# Side-chain swaps in a minibinder for an HTH MarR-type protein

The target was an HTH MarR-type domain-containing protein from Actinomycetes.

Target sequence: MASKKMGVSTTGDWDTWLRFFATGLAASARDTEARLLELLAVQTRSKERIRQARLRADNAMRLVDFALDRPIFTVRQVERALEVTCPRANSLVRQLVDLGILRQFDEGSCSREFAAPDVVAVLLRP

Starting binder: MIKLSKTMKRVMLKLFLMPLIGFFDRVMEAIDEDGSLSEEEKERFKSIFNEMKESVEEIYRELN

The two are predicted to dock like this:
């Protein structure tokens, strides 16, 4: 735990602190690796669902990659990131909602928000 | 080695930097609670880790 006592008066005290810091950093790096592998699995599953549904794959695949980077977003952000029109962005988002890759949060006309719940779950995993 | 797209490199970096910010806070709390450190030593060590935290926060902000 982070409450480990740090020494004060000798070279060994500095060594204790360095070990505490290095252990924490190594644990953080391992956790990052684990979450990255989980996100790669989400990416693979999502793209396989797109292939099986026989969607026009290039923009749908690009939306999956966008959602990995920004897992909660608006249709307007999709328009900008993928450089598509509003009707096309809406259609892409709806297609991925139908596949269970995305989920709608808010039905407000100007501020509709969507999420990739599998991506969010990886990020929030304890 | 895994070849990572530009998007996945950004994702990887965000995944690493965010817990690191929290880790610096925990280090500074541990320093503050260490009864064997003088108040001057506590402030000196906390200042170092706070500067590291602020640098990481700036990098994280630039990724978003």
């Amino acid at each position: 735990m982070a409450s480990k006592k740090m020494g004060v008066s000798t070279t060994g005290d500095w060594d204790t602190w360095l070990r505490f810091f290095a252990t924490g950093l190594a644990a953080s790096a391992r956790d990052t690796e684990a979450r990255l592998l989980e996100l790669l699995a989400v990416q693979t599953r999502s793209k396989e669902r797109i292939r099986q549904a026989r969607l026009r794959a290039d923009n749908a695949m690009r939306l999956v990659d966008f959602a990995l980077d920004r897992p909660i977003f608006t249709v307007r952000q999709v328009e900008r990131a993928l450089e598509v029109t509003c009707p096309r962005a809406n259609s892409l988002v709806r297609q991925l909602v139908d596949l269970g890759i995305l989920r709608q949060f808010d039905e407000g006309s100007c501020s509709r928000e969507f999420a990739a719940p599998d991506v969010v779950a990886v990020l929030l995993r304890p | 080695m895994i070849k990572l797209s530009k998007t996945m490199k950004r994702v990887m970096l965000k995944l690493f930097l965010m817990p690191l910010i929290g880790f610096f806070d925990r280090v500074m709390e541990a320093i503050d609670e260490d009864g064997s450190l003088s108040e001057e030593e506590k402030e000196r060590f906390k200042s170092i880790f706070n500067e590291m935290k602020e640098s990481v926060e700036e990098i994280y902000r630039e990724l978003n």

All structures were computed, and every verdict on binding came from a predicted interface score rather than a measurement.

## The binder's helices and loops

The first variant combined M1L, L15I, L17A and R26E, and was predicted to leave binding about unchanged. Unlike the start, it could be placed on the target with confidence, with binder Ile15 against target Thr32, Arg35 and Leu123. The other new residues made no lasting contact, and the start remained the running best.

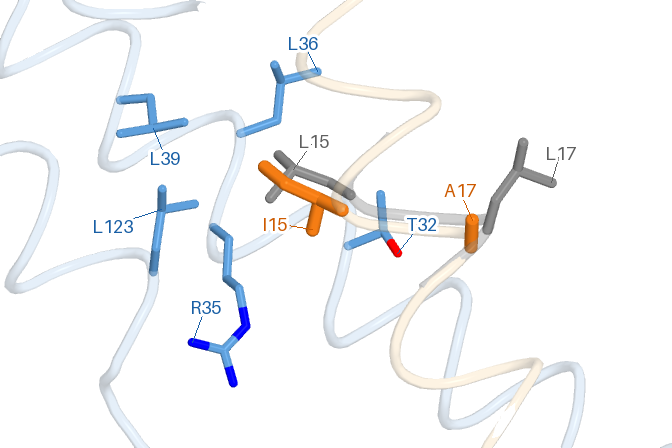
L15I and L17A near target Thr32, Arg35 and Leu123, with old side chains gray, new ones orange and target residues blue. In every panel, a dashed line is a polar contact in that particular model; the text counts only contacts that most of the models share.

V11P with F49M was predicted to impair binding. Neither this variant nor the start docked convincingly, so contacts could not explain the result, although proline may have disrupted helix 1.

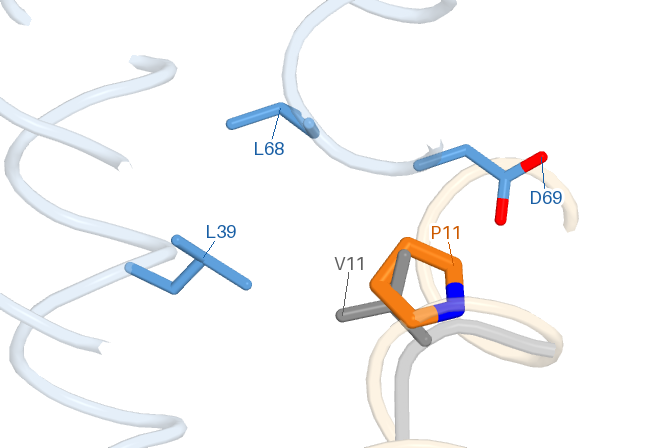
V11P beside target Leu39, Leu68 and Asp69.

R10E, S36H and F49L together were inferior by the score. They reversed a charge in helix 1, enlarged a loop residue and removed a ring from helix 2, but no reliable pose showed which mattered.

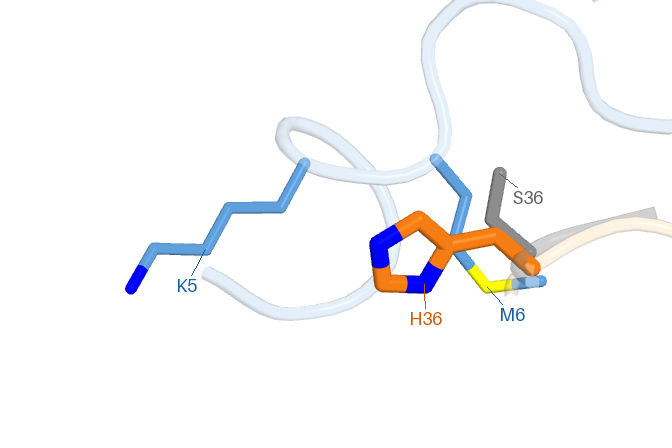
S36H near target Lys5 and Met6, with the old binder laid onto the new pose.

The swaps R10A, L15M and E41M were expected to hurt. Two charged side chains became nonpolar, and the binder's placement stayed too uncertain to suggest a cause.

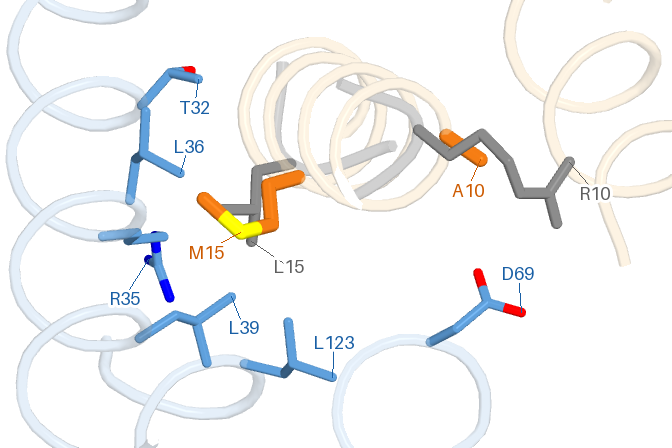
L15M and R10A with target Thr32, Arg35, Asp69 and Leu123.

M1L, E41Q and F45L were predicted to improve binding, and were carried forward as the running best. The binder now had a well-defined position, with Leu45 resting on target Trp14 and Gln41 grazing target Val8. Since binder Leu1 made no stable contact, the helix 2 swaps seemed the likelier contributors.

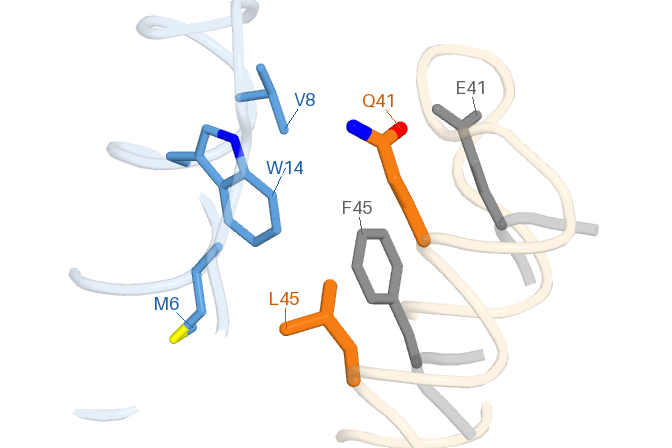
F45L and E41Q beside target Met6, Val8 and Trp14.

## Helix 1 along the target's surface

A variant with K14S, F24G and S36D was far inferior by the score. Binder Lys14 had formed a salt bridge with target Asp69 and a hydrogen bond to its backbone, while binder Phe24 had lain against target Phe21. Serine lacks the charge and reach, and glycine the ring, which may explain why the pose became uncertain. Binder Ser36 had held no contact to lose.

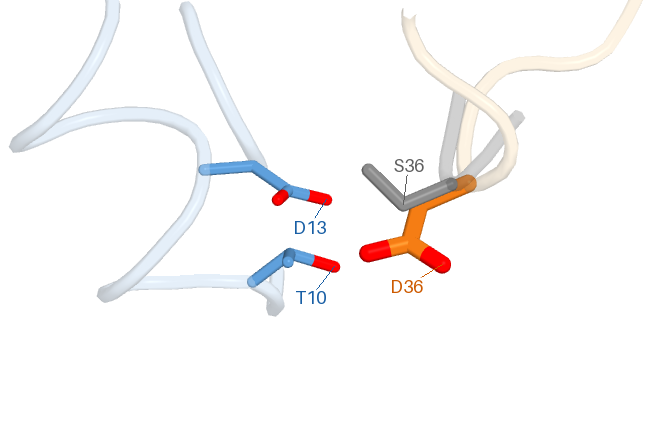
S36D near target Thr10 and Asp13, with the variant laid onto the earlier design's pose.

Pairing F16E with I31G was predicted to impair binding severely. Binder Phe16 had covered target Leu25, Ser28, Ala29 and Thr32, and binder Ile31 had leaned on target Trp17. No dependable pose remained, perhaps because a carboxylate suited that uncharged patch poorly or because glycine loosened the helix.

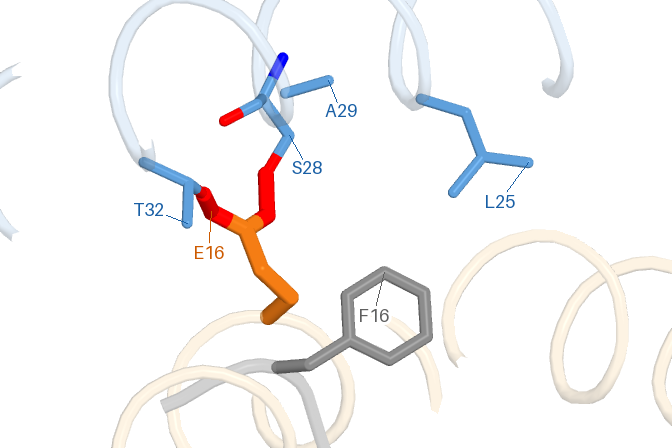
F16E facing target Leu25, Ser28, Ala29 and Thr32.

T7G, M8Y and A30V were expected to hurt greatly. The original residues had touched target Asp65, Leu40 and Trp17, respectively, and the variant no longer docked clearly. Trading flexible methionine for a rigid ring may have crowded the surface, and both glycine and valine favor helices less than alanine does.

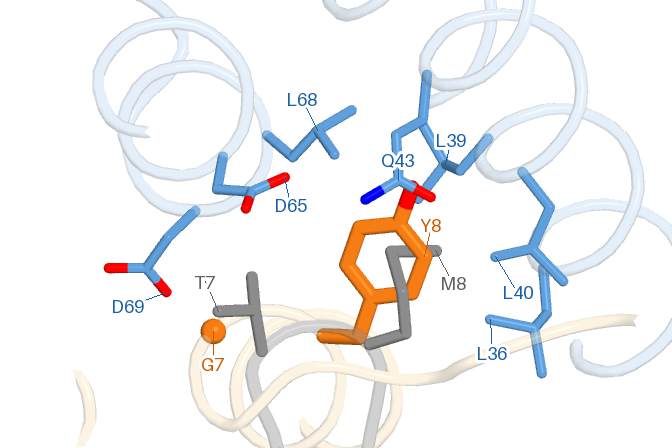
M8Y and T7G with target Leu36, Leu40, Asp65 and Asp69.

With R10K, L15I and R44I, the design was inferior by the score and its placement doubtful. Binder Arg10 had paired with target Asp69, and binder Leu15 had met target Arg35 and Leu36, whereas binder Arg44 had no regular partner. Lysine kept the charge, but may not have reproduced arginine's hydrogen-bonding geometry.

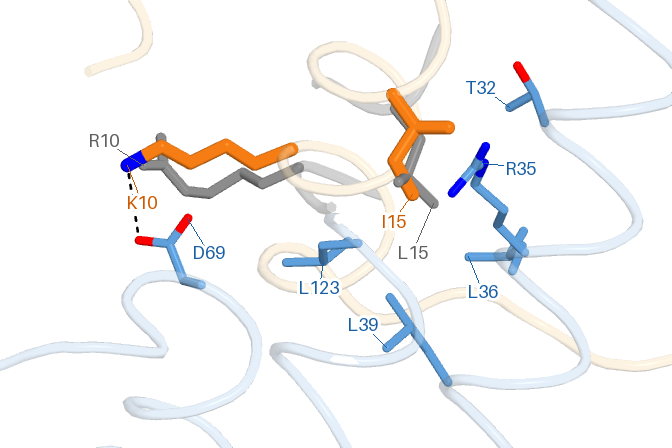
L15I and R10K near target Arg35, Leu36 and Asp69.

R10H plus L20F was predicted to impair binding, and gave no trustworthy pose. Histidine, shorter and mostly neutral, was probably a poor substitute in the salt bridge to target Asp69. Binder Leu20 had only brushed target Leu25, so the ring's effect there was unclear.

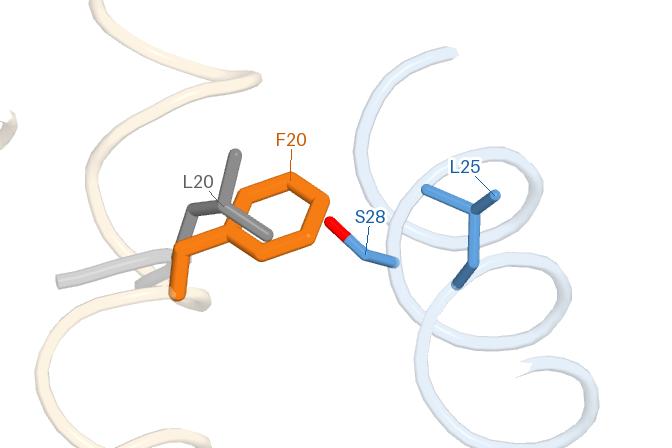
L20F beside target Leu25 and Ser28.

Together, L4M, F16L and D34S were expected to hurt. Binder Leu4 had sat against target Leu36, binder Phe16 had spanned the patch around target Ala29, and binder Asp34 had hydrogen-bonded to target Trp17. The shorter side chains at 16 and 34 may have fallen short of their partners, but the pose was too uncertain to tell.

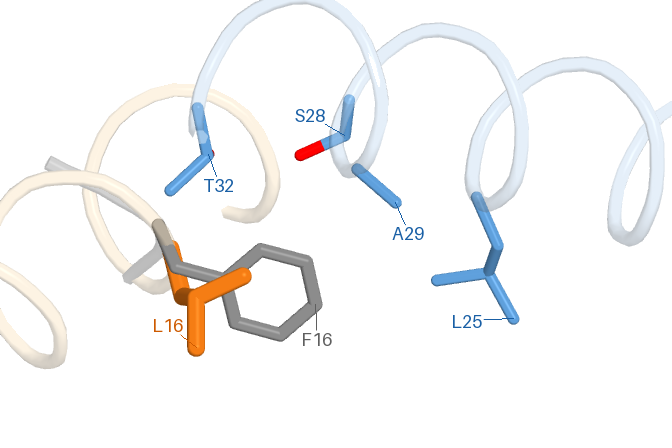
F16L opposite target Leu25, Ser28, Ala29 and Thr32.

## Around target Thr32, Trp17 and Asp65

M12A and P19N were predicted to improve binding greatly, and both entered the running best. Binder Ala12 kept methionine's contact with target Leu36. Where binder Pro19 had skimmed target Ser28, Asn19 hydrogen-bonded to target Asp31 and Thr32. An amide suits those polar groups, and removing proline may also have relaxed the helix, though neither swap was tested alone. Binder Arg26 gained a hydrogen bond to target Ser28 and binder Val27 reached target Phe21, while binder Phe16 lost much of its packing.

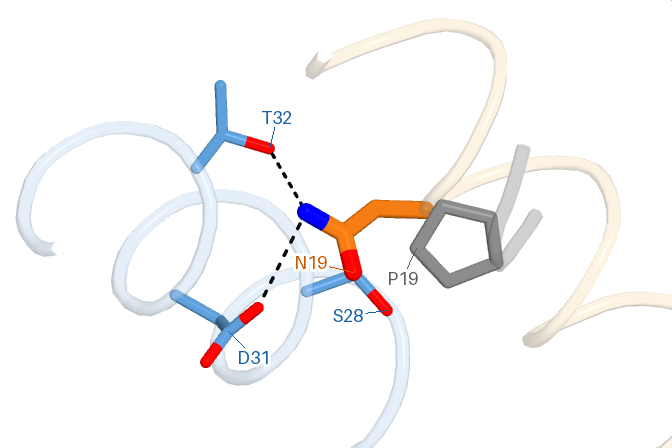
P19N with target Ser28, Asp31 and Thr32.

I31L with L45Y was level with the running best by the score. Binder positions 31 and 34 lost their hold on target Trp17, but binder Phe49 moved against it, possibly compensating. Neither leucine nor tyrosine at binder position 45 made a persistent contact here.

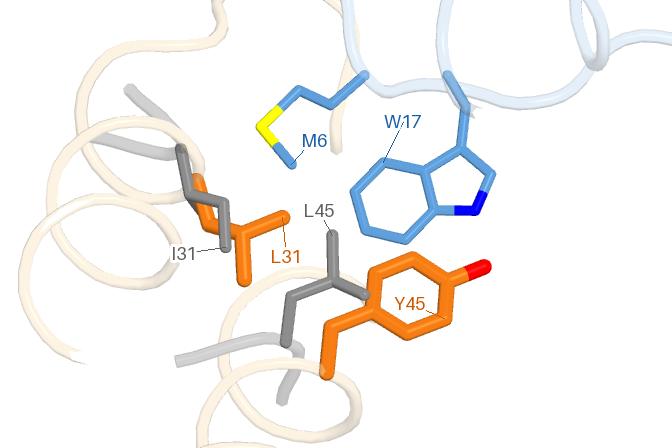
I31L and L45Y near target Met6 and Trp17.

T7H, A12Y and F49M were expected to make little difference, and were not kept. Binder His7 added a hydrogen bond to the backbone of target Asp65, Tyr12 reached target Thr32 as well as Leu36, and Met49 retained the contact with target Phe21. Losses elsewhere, including binder Arg26's bond to target Ser28, may have offset the gains.

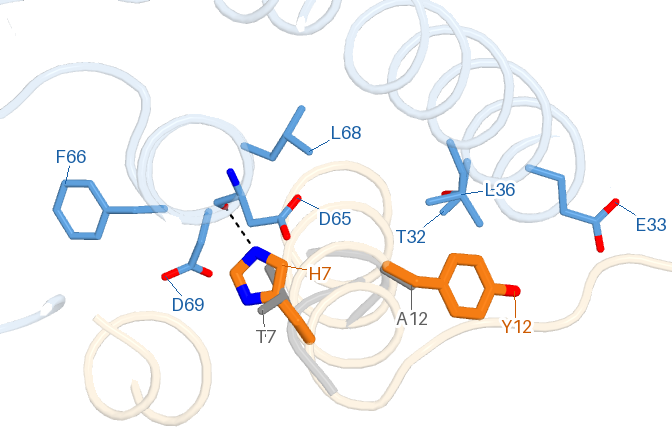
T7H and A12Y with target Thr32, Leu36, Asp65 and Asp69.

The variant carrying T7L, V27G, R44Q and I48F was superior by the score and became the running best. Binder Phe48 reached target Phe21, which isoleucine had not, while Gly27 gave up valine's contact with that ring and only grazed target Trp17 and Phe20. The new aromatic pairing may have filled in for the valine. Binder Leu7 stayed against target Asp65, Gln44 had no partner, and Phe16 regained its packing on target Ser28, Ala29 and Thr32.

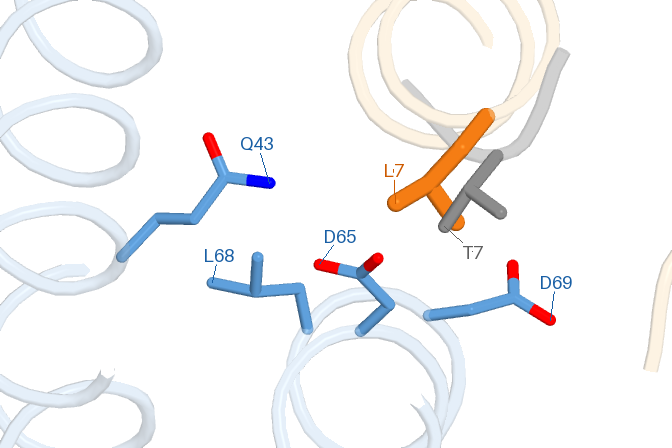
T7L beside target Gln43, Asp65, Leu68 and Asp69.

## The two ends of helix 1

R10V and V11Y were predicted to impair binding sharply. Binder Tyr11 kept valine's contact with target Leu68, bonded to its backbone and reached target Leu39. However, binder Val10 could not replace arginine's salt bridge to target Asp69, and binder Lys14 lost its bond to that residue's backbone. The weakened grip on Asp69 probably outweighed the additions.

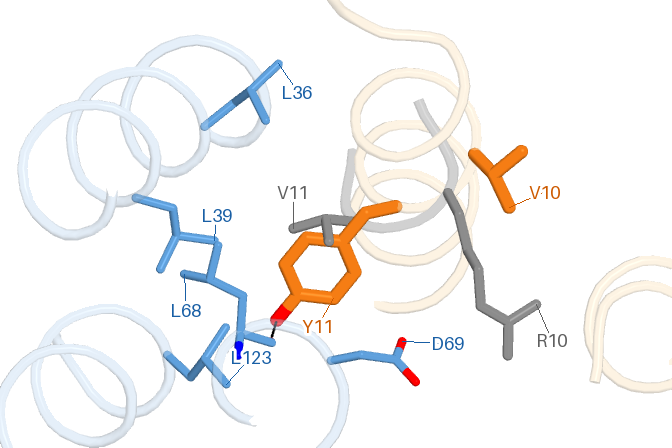
V11Y and R10V with target Leu39, Leu68 and Asp69.

L1Y, I31L, D34Y and S36Y made a design far inferior by the score. Binder Tyr1 stayed free, and Leu31 still touched target Trp17. Binder Tyr34 lay against that tryptophan but lacked aspartate's hydrogen bond, while Tyr36 bonded to the backbone of target Asp13 and Trp17. The bulkier loop may have shifted the binder, whose distant Val11 and Phe16 lost contact with target Asp69 and Ser28, respectively.

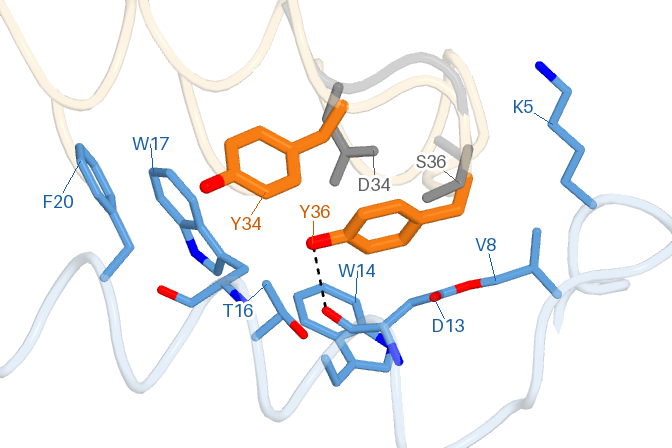
S36Y and D34Y near target Asp13, Trp14 and Trp17, with the old binder laid onto the new pose.

A30V alongside I31M was expected to hurt. Both binder positions had rested on target Trp17, but Val30 met target Phe20 instead and Met31 scarcely reached the tryptophan. Binder Phe48 also left target Phe21, suggesting a poorer fit around these aromatic rings.

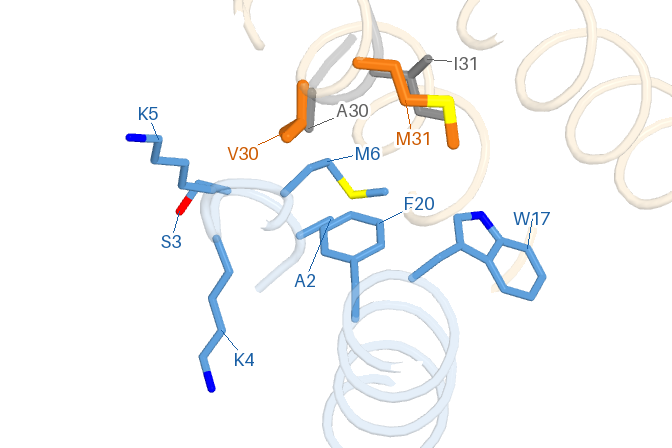
A30V and I31M near target Trp17 and Phe20.

L4Y, L15I and I31A were predicted to improve binding and were kept. Binder Tyr4 extended leucine's contact with target Leu36 to Leu40. Binder Ile15 traded target Leu36 for Thr32 while retaining Arg35 and Leu123. Binder Ala31 still touched target Trp17, and its small size may have let binder Phe49 reach that ring too. L15I had also appeared in level and inferior variants, so it could not be credited alone.

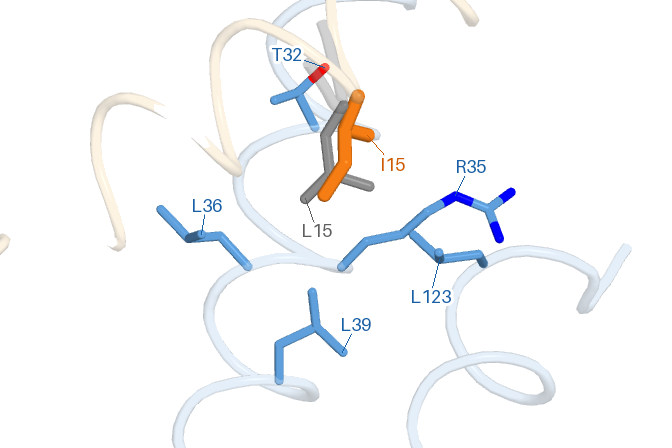
L15I among target Thr32, Arg35, Leu36 and Leu123.

## The whole interface

That last variant was the overall best, far superior to the start by the score and confidently modelled. It carried M1L, L4Y, T7L, M12A, L15I, P19N, V27G, I31A, E41Q, R44Q, F45L and I48F.

Final binder: LIKYSKLMKRVALKIFLMNLIGFFDRGMEAADEDGSLSEEQKEQLKSFFNEMKESVEEIYRELN

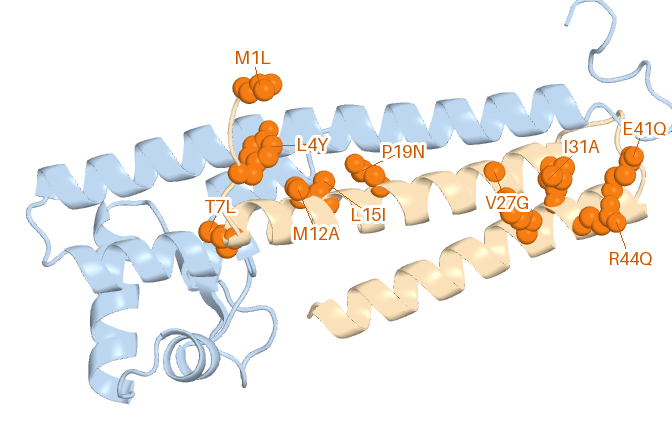
The final complex, with the target pale blue, the binder pale orange and side chains that differ from the start as orange spheres.

Because swaps always came in groups, preferences at single positions remained inferences. Along helix 1, the predictions favored binder Arg10 and Lys14 paired with target Asp69, and the amide of binder Asn19 bonded to target Asp31 and Thr32. Around these, they favored hydrophobic packing: binder Tyr4, Met8 and Ala12 on the surface formed by target Leu36, Leu39 and Leu40, Val11 on target Leu68, Ile15 on target Leu123, and Phe16 over target Ala29.

At target Trp14, Trp17, Phe20 and Phe21, the predictions favored the rings of binder Phe23, Phe48 and Phe49, supported by Leu45. They also favored small residues at binder positions 30 and 31, with Asp34 hydrogen-bonded to target Trp17. They disfavored variants that replaced binder Arg10, Lys14 or Phe16, enlarged binder Ala30, or filled the loop beside target Trp17 with tyrosines.